# Mutating a nanobody against a flavodoxin-like protein

The target is a flavodoxin-like domain-containing protein from Ligilactobacillus pobuzihii. The site in question is built mostly from loops, with a little helix at one edge.

Target sequence: MIAVRYSSKSGNTEKVANLIGEKLGVKAASIEEPLPDKADKLYLGGAVHGKMYADLRKYAEKIDPSQVDEVFMFGTSGGAFSIKTEFTKALDKSGVKIGDESLFLHGFAPKIKADLNDKQVEELTAFVDATK

The binder is a 120-residue nanobody that begins with no reliable pose on the target.

Starting sequence: QVQLQESGGGLVQAGGSLRLSCAASGSISGFNSMDWDRQAPGKQRELVATIISDGSTGYADSVKGRFTISRDNAKNTVYLQMNSLKPEDTAVYYCNAFQIDDDDKEYYYWGQGTQVTVSS

Predicted structure:
């Protein structure tokens, strides 16, 4: 079973999560929604504006490796910043397998909802195709 | 409450340069990001450039290689150096800032905007 979960404050990460879910044939939901009893793959993401949000970090640290086999990270940010190191450290505390592919899209301001451009849609599609 | 004030806009011919400034009324060292956005008449407001707390930057594809964002924490000011300007860069340019606290509460700060007009 595949799950998509996001922590989103301004809606940009939610938009990315919804598009991932559409391509996977599953409904994306916030990290507040329970996971299925067993998830083979969890697509987990959040916004990054100079700092990983505490709710996403705590969620990643507490993932049950017996419930989730593999996590694929995604996120949105304004700049060319990557939270991969911070996100990886949080997931390492839980002991879950971290997928080799990740998706971090840039150019998203905190309060401005923006559509993905054609290149970003291609990146997202390739990410889903490589990980599904 | 921190206030942001843009300056440096104006009329310039295509190929020219302008430097925008965004002066903050207080310390900017606690902001997670500071951005320049722009809005042309009848268009959506779009992100132009961002600088985050660790100094890394990001740019819209339409301005990469022509615009540079920078900041001076001692002067509480963020700059946008705009080179090789095109008529398509004509817009109101807004400075804004974002801060998130340890409880994930979000704080947004907005400038009033400065007009940039690039004549052909």
């Amino acid at each position: 079973m595949i799950a998509v979960r996001y922590s989103s404050k301004s809606g940009n990460t939610e938009k990315v999560a919804n598009l991932i879910g559409e391509k996977l044939g599953v409904k994306a939901a916030s990290i507040e929604e329970p996971l299925p009893d067993k998830a083979d793959k969890l697509y987990l993401g959040g916004a990054v504006h100079g700092k990983m949000y505490a709710d996403l970090r705590k969620y990643a640290e507490k993932i049950d490796p017996s419930q989730v086999d593999e996590v694929f990270m995604f996120g949105t940010s304004g700049g060319a910043f990557s939270i991969k190191t911070e996100f990886t450290k949080a997931l390492d505390k839980s002991g879950v397998k971290i997928g080799d592919e990740s998706l971090f899209l840039h150019g998203f301001a905190p309060k401005i909802k923006a559509d993905l451009n054609d290149k970003q849609v291609e990146e997202l599609t390739a990410f889903v195709d490589a990980t599904k | 409450q921190v206030q942001l004030q843009e300056s440096g806009g104006g009329l310039v011919q295509a190929g020219g340069s302008l430097r925008l400034s965004c002066a903050a009324s207080g310390s900017i060292s606690g902001f997670n990001s500071m951005d320049w956005d722009r809005q042309a008449p009848g268009k959506q407001r779009e992100l132009v450039a961002t600088i985050i707390s660790d100094g890394s930057t990001g740019y819209a594809d339409s301005v990469k290689g022509r615009f540079t964002i920078s900041r001076d924490n001692a002067k509480n000011t963020v700059y946008l150096q705009m080179n090789s300007l095109k008529p398509e860069d004509t817009a109101v340019y807004y400075c804004n800032a974002f801060q998130i606290d340890d409880d994930d509460k979000e704080y947004y700060y907005w400038g009033q905007g400065t007009q940039v007009t690039v004549s052909s």

All structures and binding effects here are computed, not measured. Residues are numbered sequentially along each chain, not by an antibody scheme. Every mutation is in the nanobody, and each variant is built on and compared with the best design so far, called the baseline.

## D54L and D104E

D54 in CDR2 and D104 in CDR3 have no dependable contacts yet. Do D54L and D104E give the target a stronger predicted partner?

No, a weaker one. The nanobody still finds no clear pose, so contacts cannot explain the drop.

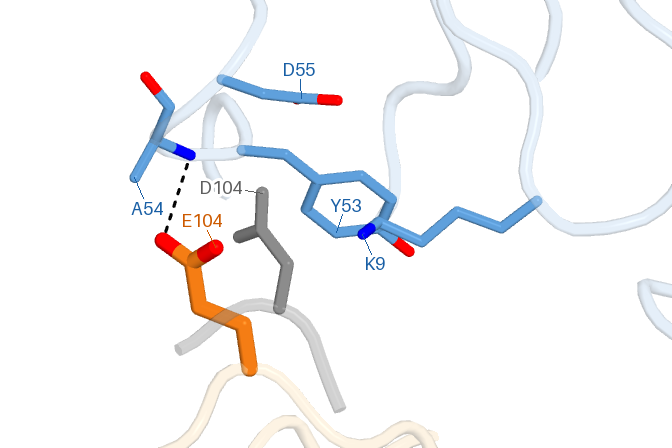
D104E near target K9, Y53, A54 and D55, with the old side chain gray, the new one orange and target residues blue. Each close-up shows one of several predicted models, with close polar atoms joined by dashes; the description keeps to bonds found in a majority of the models.

## N32D and D35Y

N32 and D35, both in CDR1, likewise have no known partners. Would N32D and D35Y help or hurt the modelled interaction?

Help, greatly, and this becomes the baseline. A pose emerges with D32 against target G50 and K51. Y35 lies on target A109 and P110 and hydrogen bonds to the P110 backbone. An acid beside lysine and an aromatic ring against proline are both plausible gains, though their shares cannot be separated.

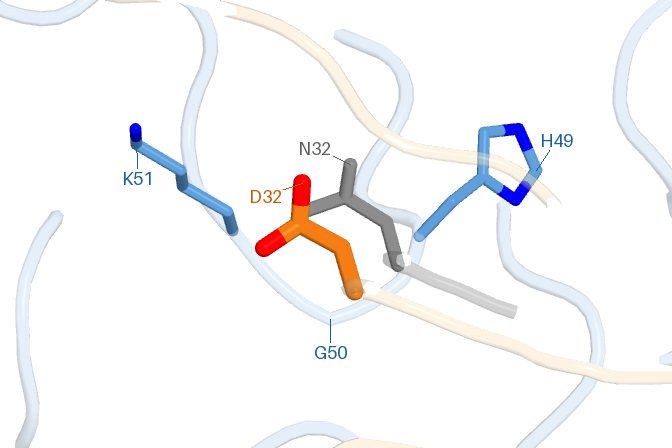
N32D beside target H49, G50 and K51.

## S33T and Y35G

S33 in CDR1 hydrogen bonds to the backbone of target H49, while Y35 covers target A109 and P110. Relative to the baseline, is the S33T and Y35G variant predicted to bind tighter or looser?

Looser. T33 only grazes H49 and G35 has no lasting contact. Binder S56 reaches target F81, but D32 leaves target G50 and D102 loses its salt bridge to target K51. Losing the ring and the hydrogen bonds probably outweighs the gain.

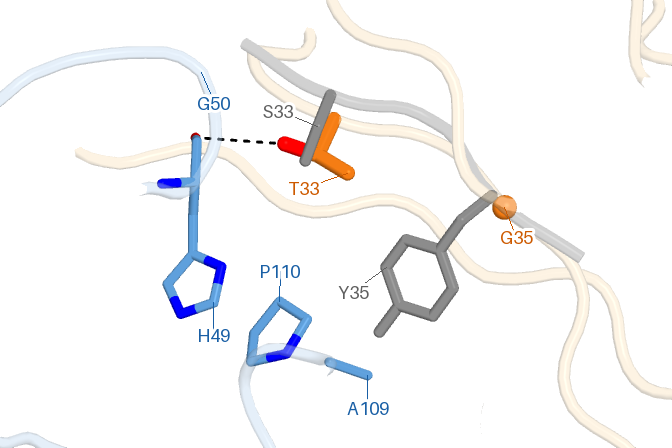
Y35G and S33T with target H49, G50, A109 and P110.

## F98N and D104I

In CDR3, F98 rests on target H49 and P110. D104 touches target Y53 and A54 and hydrogen bonds to the backbone of A54 and D55, despite D55's like charge. Tighter or looser predicted binding after F98N and D104I?

Much looser, with no reliable pose left. Asparagine lacks the broad ring, and isoleucine's side chain cannot hydrogen bond, so either could be responsible.

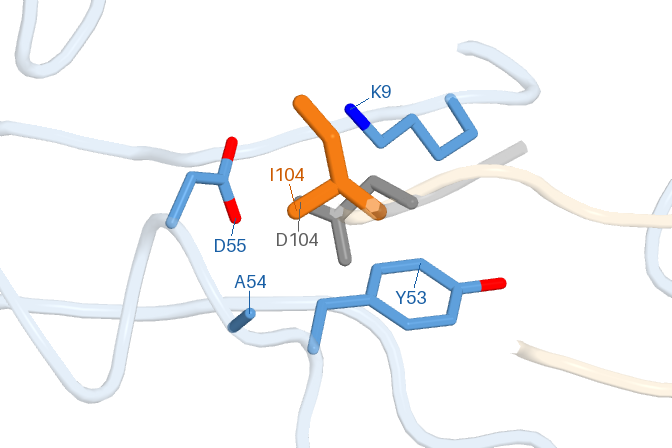
D104I near target K9, Y53, A54 and D55.

## G58H and E106L

G58 in CDR2 just brushes target G79. E106 in CDR3 contacts target K9, hydrogen bonds to target Y53 and forms a salt bridge with target K111. Do G58H and E106L make a stronger partner in the model?

No, a far weaker one, without a settled pose. Leucine cannot keep glutamate's polar bonds, and histidine may crowd the target's loop.

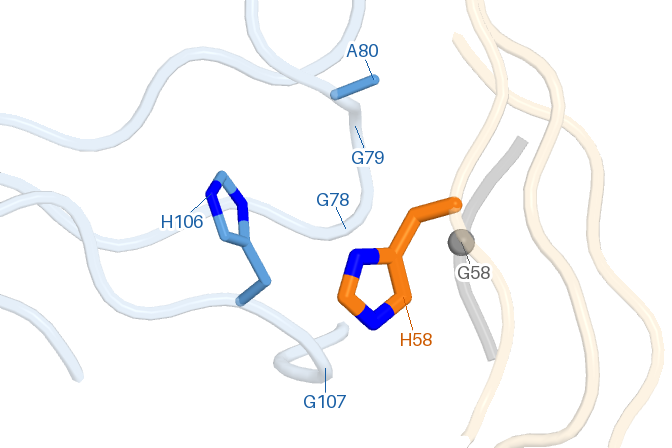
G58H near target G78, G79, A80, H106 and G107.

## D32F and E106V

D32 sits against target G50 and K51, and E106 links target Y53 and K111. Would D32F and E106V be expected to help or hurt?

Hurt, badly, and the pose again becomes uncertain. Both mutations put a hydrophobic side chain where an acid faced a lysine, which likely suits this charged surface poorly.

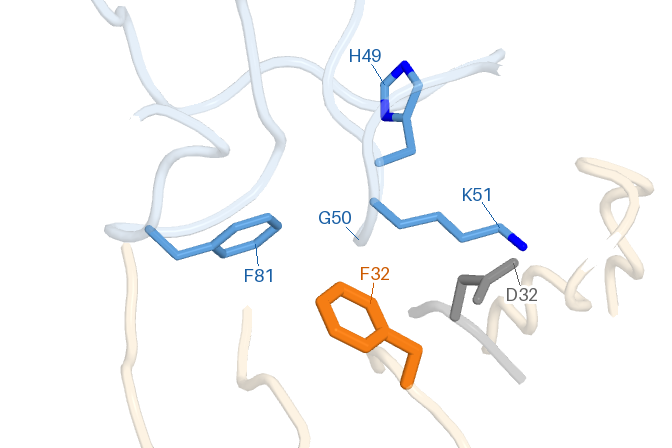
D32F beside target H49, G50, K51 and F81.

## T50L and D102Y

T50 in CDR2 touches target G78, and D102 in CDR3 forms a salt bridge with target K51. Is the T50L and D102Y variant computed to be tighter or looser than the baseline?

Far looser. L50 keeps the G78 contact, but Y102 only skims target A54 and R57. D32 takes over the K51 bridge while leaving target G50, S33 loses its bond to target H49, and E106 no longer lies against target Y53. Such scattered losses suggest that the fit has shifted.

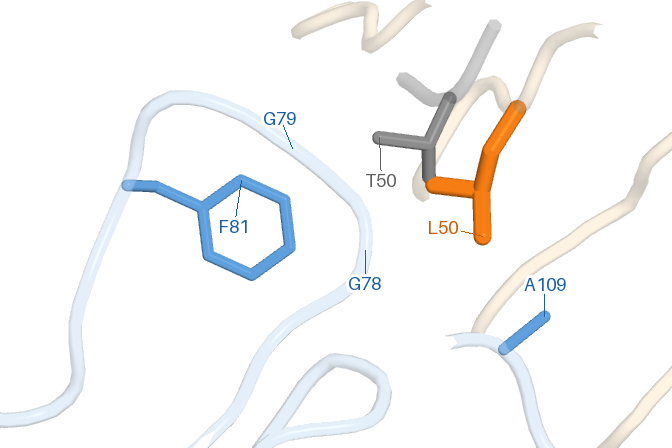
T50L with target G78, G79, F81 and A109.

## D32N and F98M

D32 contacts target G50 and K51, and F98 contacts target H49 and P110. Tighter or looser modelled binding after D32N and F98M?

Much looser. Both new residues keep the same neighbours, and only the bond from S33 to the H49 backbone disappears. The contacts explain little, but the missing charge or flat ring may matter.

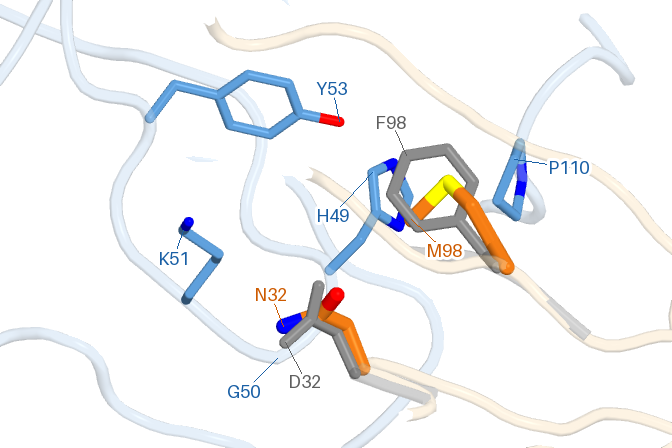
D32N and F98M with target H49, G50, K51, Y53 and P110.

## S33E and Q99K

S33 bonds to the backbone of target H49, while Q99 in CDR3 has no regular partner. Do S33E and Q99K give the target a stronger predicted partner?

Yes, and both join the baseline. E33 hydrogen bonds to H49 and lies against it and target P110, while K99 stays out of steady contact. Binder Y35 gains target I112, and T50 and S56 gain target F81, although D102's bridge to target K51 goes. Glutamate's longer reach is a likely cause, but K99 could act indirectly.

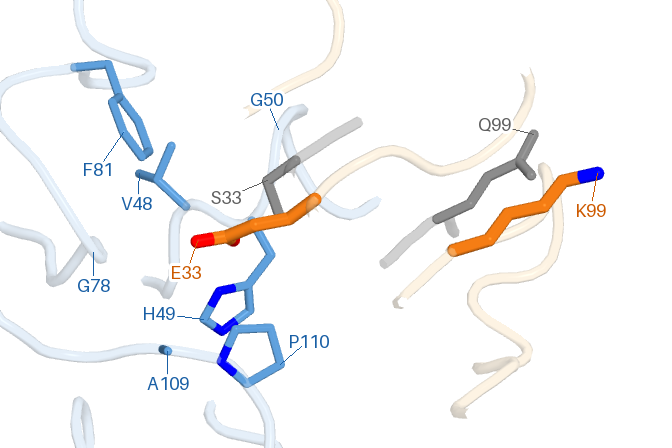
S33E and Q99K with target V48, H49, G50, G78, F81, A109 and P110.

## D32Q and Y35H

D32 touches target K51. Y35 now spans target A109, P110 and I112 and keeps its backbone bond. Would D32Q and Y35H help or hurt predicted binding?

Hurt, by a lot. Q32 touches target G50 and K51 but carries no charge. H35 keeps A109 and P110 yet loses I112 and the bond, probably because it is shorter. Binder Y108 now meets P110 and bonds to its backbone, while T50 and S56 leave target F81.

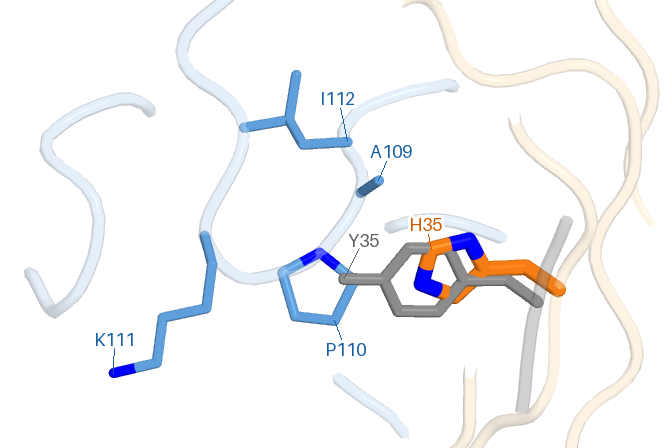
Y35H with target A109, P110, K111 and I112.

## S53T and Y108G

Binder S53 in CDR2 grazes target G50, and Y108 in CDR3 leans on target K111. Against the baseline, should the S53T and Y108G variant bind tighter or looser?

Looser, by prediction. Neither new residue holds a contact, and Y35 loses target I112, though D32 gains a salt bridge to target K51. The ring of Y108 may be useful cover for the long side chain of K111.

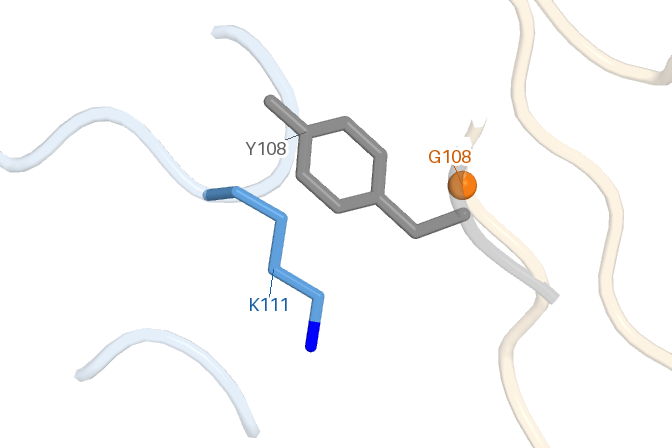
Y108G beside target K111.

## Y35F and G58Q

Y35 bonds to the target's P110 backbone and covers A109 through to I112, while G58 skims target G78, G79 and F81. Tighter or looser computed binding after Y35F and G58Q?

Far looser. F35 retains only P110, which E33 loses, while Q58 presses on G79 and F81. Phenylalanine lacks the hydroxyl that probably anchors tyrosine, but the added bulk at 58 could also displace the binder.

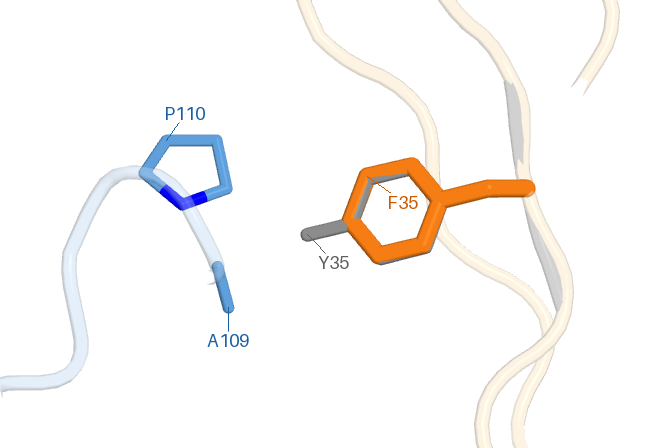
Y35F with target A109 and P110, the old binder laid onto the new pose.

## G58V and Y108I

G58 lies lightly by target G78, G79 and F81, and Y108 rests on target K111. Do G58V and Y108I yield a stronger modelled partner?

No, a much weaker one. V58 meets target G79 and A80, and I108 moves to target P110. Binder R45 picks up target I112, but Y35 and D37 lose it, and E33 loses P110. These branched side chains may push the interface out of alignment.

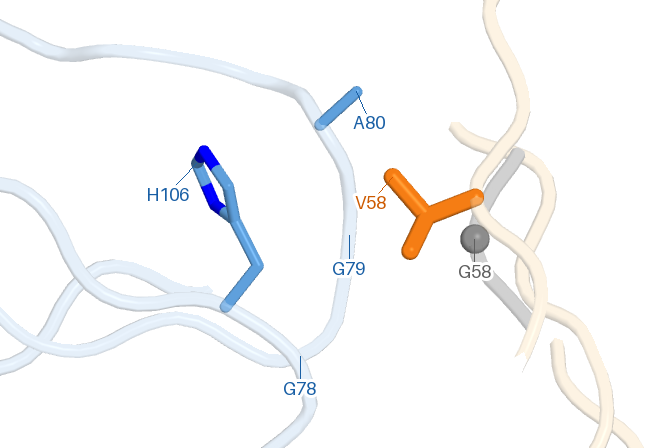
G58V near target G78, G79, A80 and H106.

## F98N and D104F

F98 lies on target H49 and P110, and D104 bonds to the backbone of target A54 and D55. Would F98N and D104F help or hurt in the model?

Hurt, severely, leaving no trustworthy pose. Like isoleucine before it, F104 cannot replace aspartate's hydrogen bonds. Both variants also carry F98N, however, which might account for both drops.

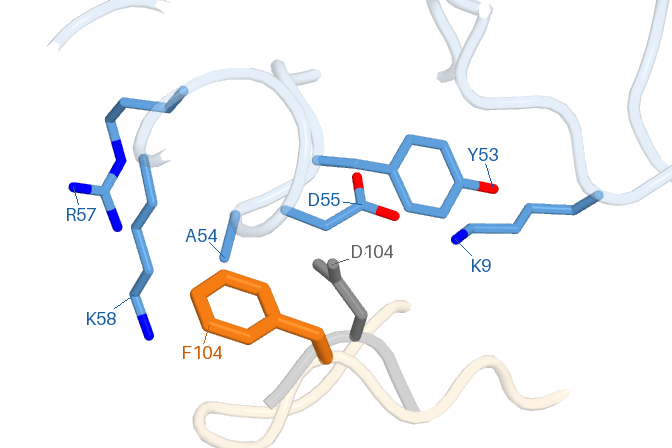
D104F with target K9, Y53, A54, D55, R57 and K58, the variant laid onto the earlier design's pose.

## Y35N and S53G

Y35 contacts target A109, P110 and I112, and binder S53 brushes target G50. Is the Y35N and S53G variant expected to be tighter or looser than the baseline?

Much looser. N35 hardly reaches P110, and G53 has no stable contact. Y108 gains P110, but D37 loses I112. Asparagine seems too small and polar for this hydrophobic patch.

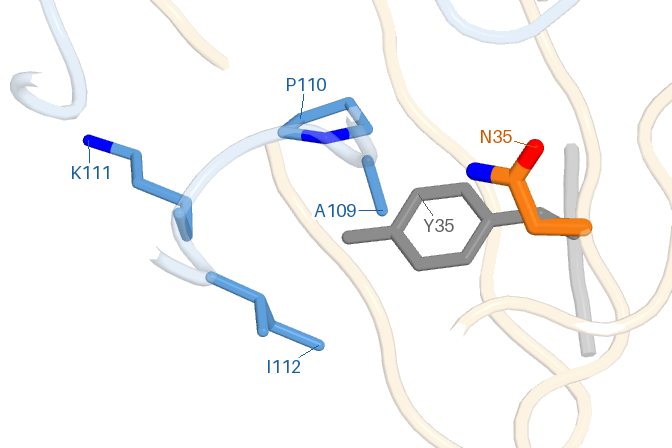
Y35N with target A109, P110, K111 and I112.

## T57Q and I100F

T57 in CDR2 grazes target G79, A80 and F81. I100 in CDR3 touches target K51 and Y53, and its backbone hydrogen bonds to K51. Tighter or looser predicted binding after T57Q and I100F?

Tighter, so both enter the baseline. Q57 stays on the fringe, while F100 keeps the old contacts and adds target H49 and M52. D32 gains a salt bridge to K51, and E33 loses its hydrogen bond to H49. The larger ring probably fills this spot better, though it is not tested alone.

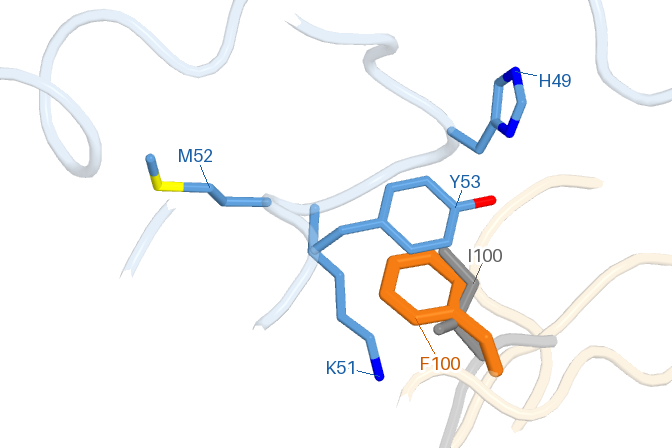
I100F with target H49, K51, M52 and Y53.

## E33F and F98Q

E33 and F98 both lie against target H49 and P110, and F98 also reaches target K111. Do E33F and F98Q give the target a stronger computed partner?

No, a far weaker one, with no dependable pose. A ring at 33 may be too bulky, and glutamine likely cannot reproduce the flat surface of F98.

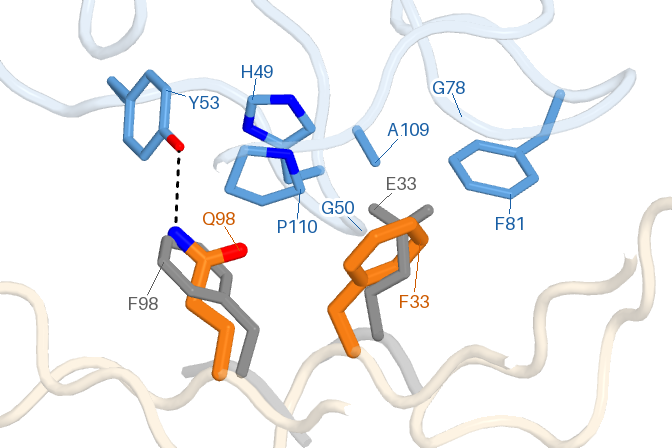
E33F and F98Q with target H49, G50, Y53, G78, F81, A109 and P110.

## D32N and Y35D

D32 forms a salt bridge with target K51, and Y35 holds target A109, P110 and I112. Would D32N and Y35D, which restore the starting residues, help or hurt predicted binding?

Hurt, greatly. N32 only brushes target H49, G50 and K51, and D35 barely reaches A109 and P110. E33 regains its bond to H49 and Y108 meets P110, but these apparently cannot replace the charge pair and the tyrosine.

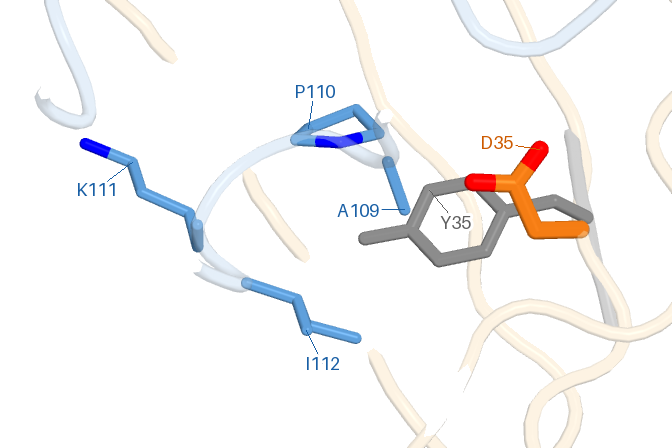
Y35D with target A109, P110, K111 and I112.

## The best design

The best design carries N32D, S33E, D35Y, T57Q, Q99K and I100F. It has a confidently modelled interface and is predicted to bind far better than the starting nanobody.

Final sequence: QVQLQESGGGLVQAGGSLRLSCAASGSISGFDEMYWDRQAPGKQRELVATIISDGSQGYADSVKGRFTISRDNAKNTVYLQMNSLKPEDTAVYYCNAFKFDDDDKEYYYWGQGTQVTVSS

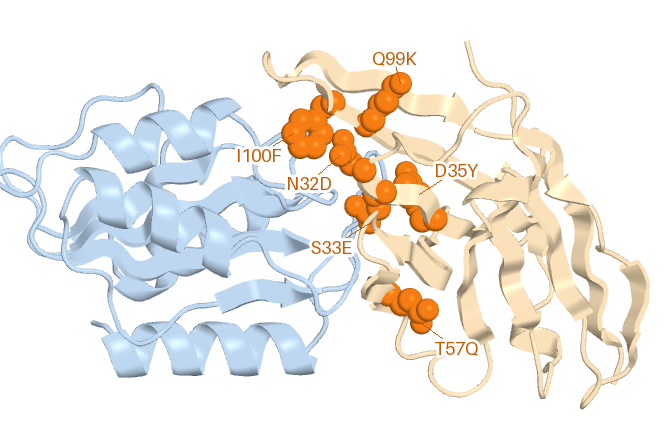
The whole final complex, with the target pale blue, the binder pale orange and side chains that differ from the start as orange spheres.

## What this target wants

Since mutations come in pairs, each preference is an inference. The predictions favor aromatic side chains on the target's loops: tyrosine at 35 for A109, P110 and I112, phenylalanine at 98 for H49 and P110, phenylalanine at 100 for the stretch from H49 to Y53, and tyrosine at 108 for K111.

They also favor acids around those rings. Binder D32 pairs with target K51, E33 lies on H49 and P110, D104 bonds to the backbone of A54 and D55, and E106 links Y53 and K111. In support, binder T50, I52 and S56 meet target F81, while framework D37 touches target I112 and L47 touches target G78, G107 and A109.

The predictions argue against replacing Y35, F98 or Y108, removing the acids at 32, 104 or 106, and putting anything larger than glycine at 58, where the binder passes close to the target's G78 and G79.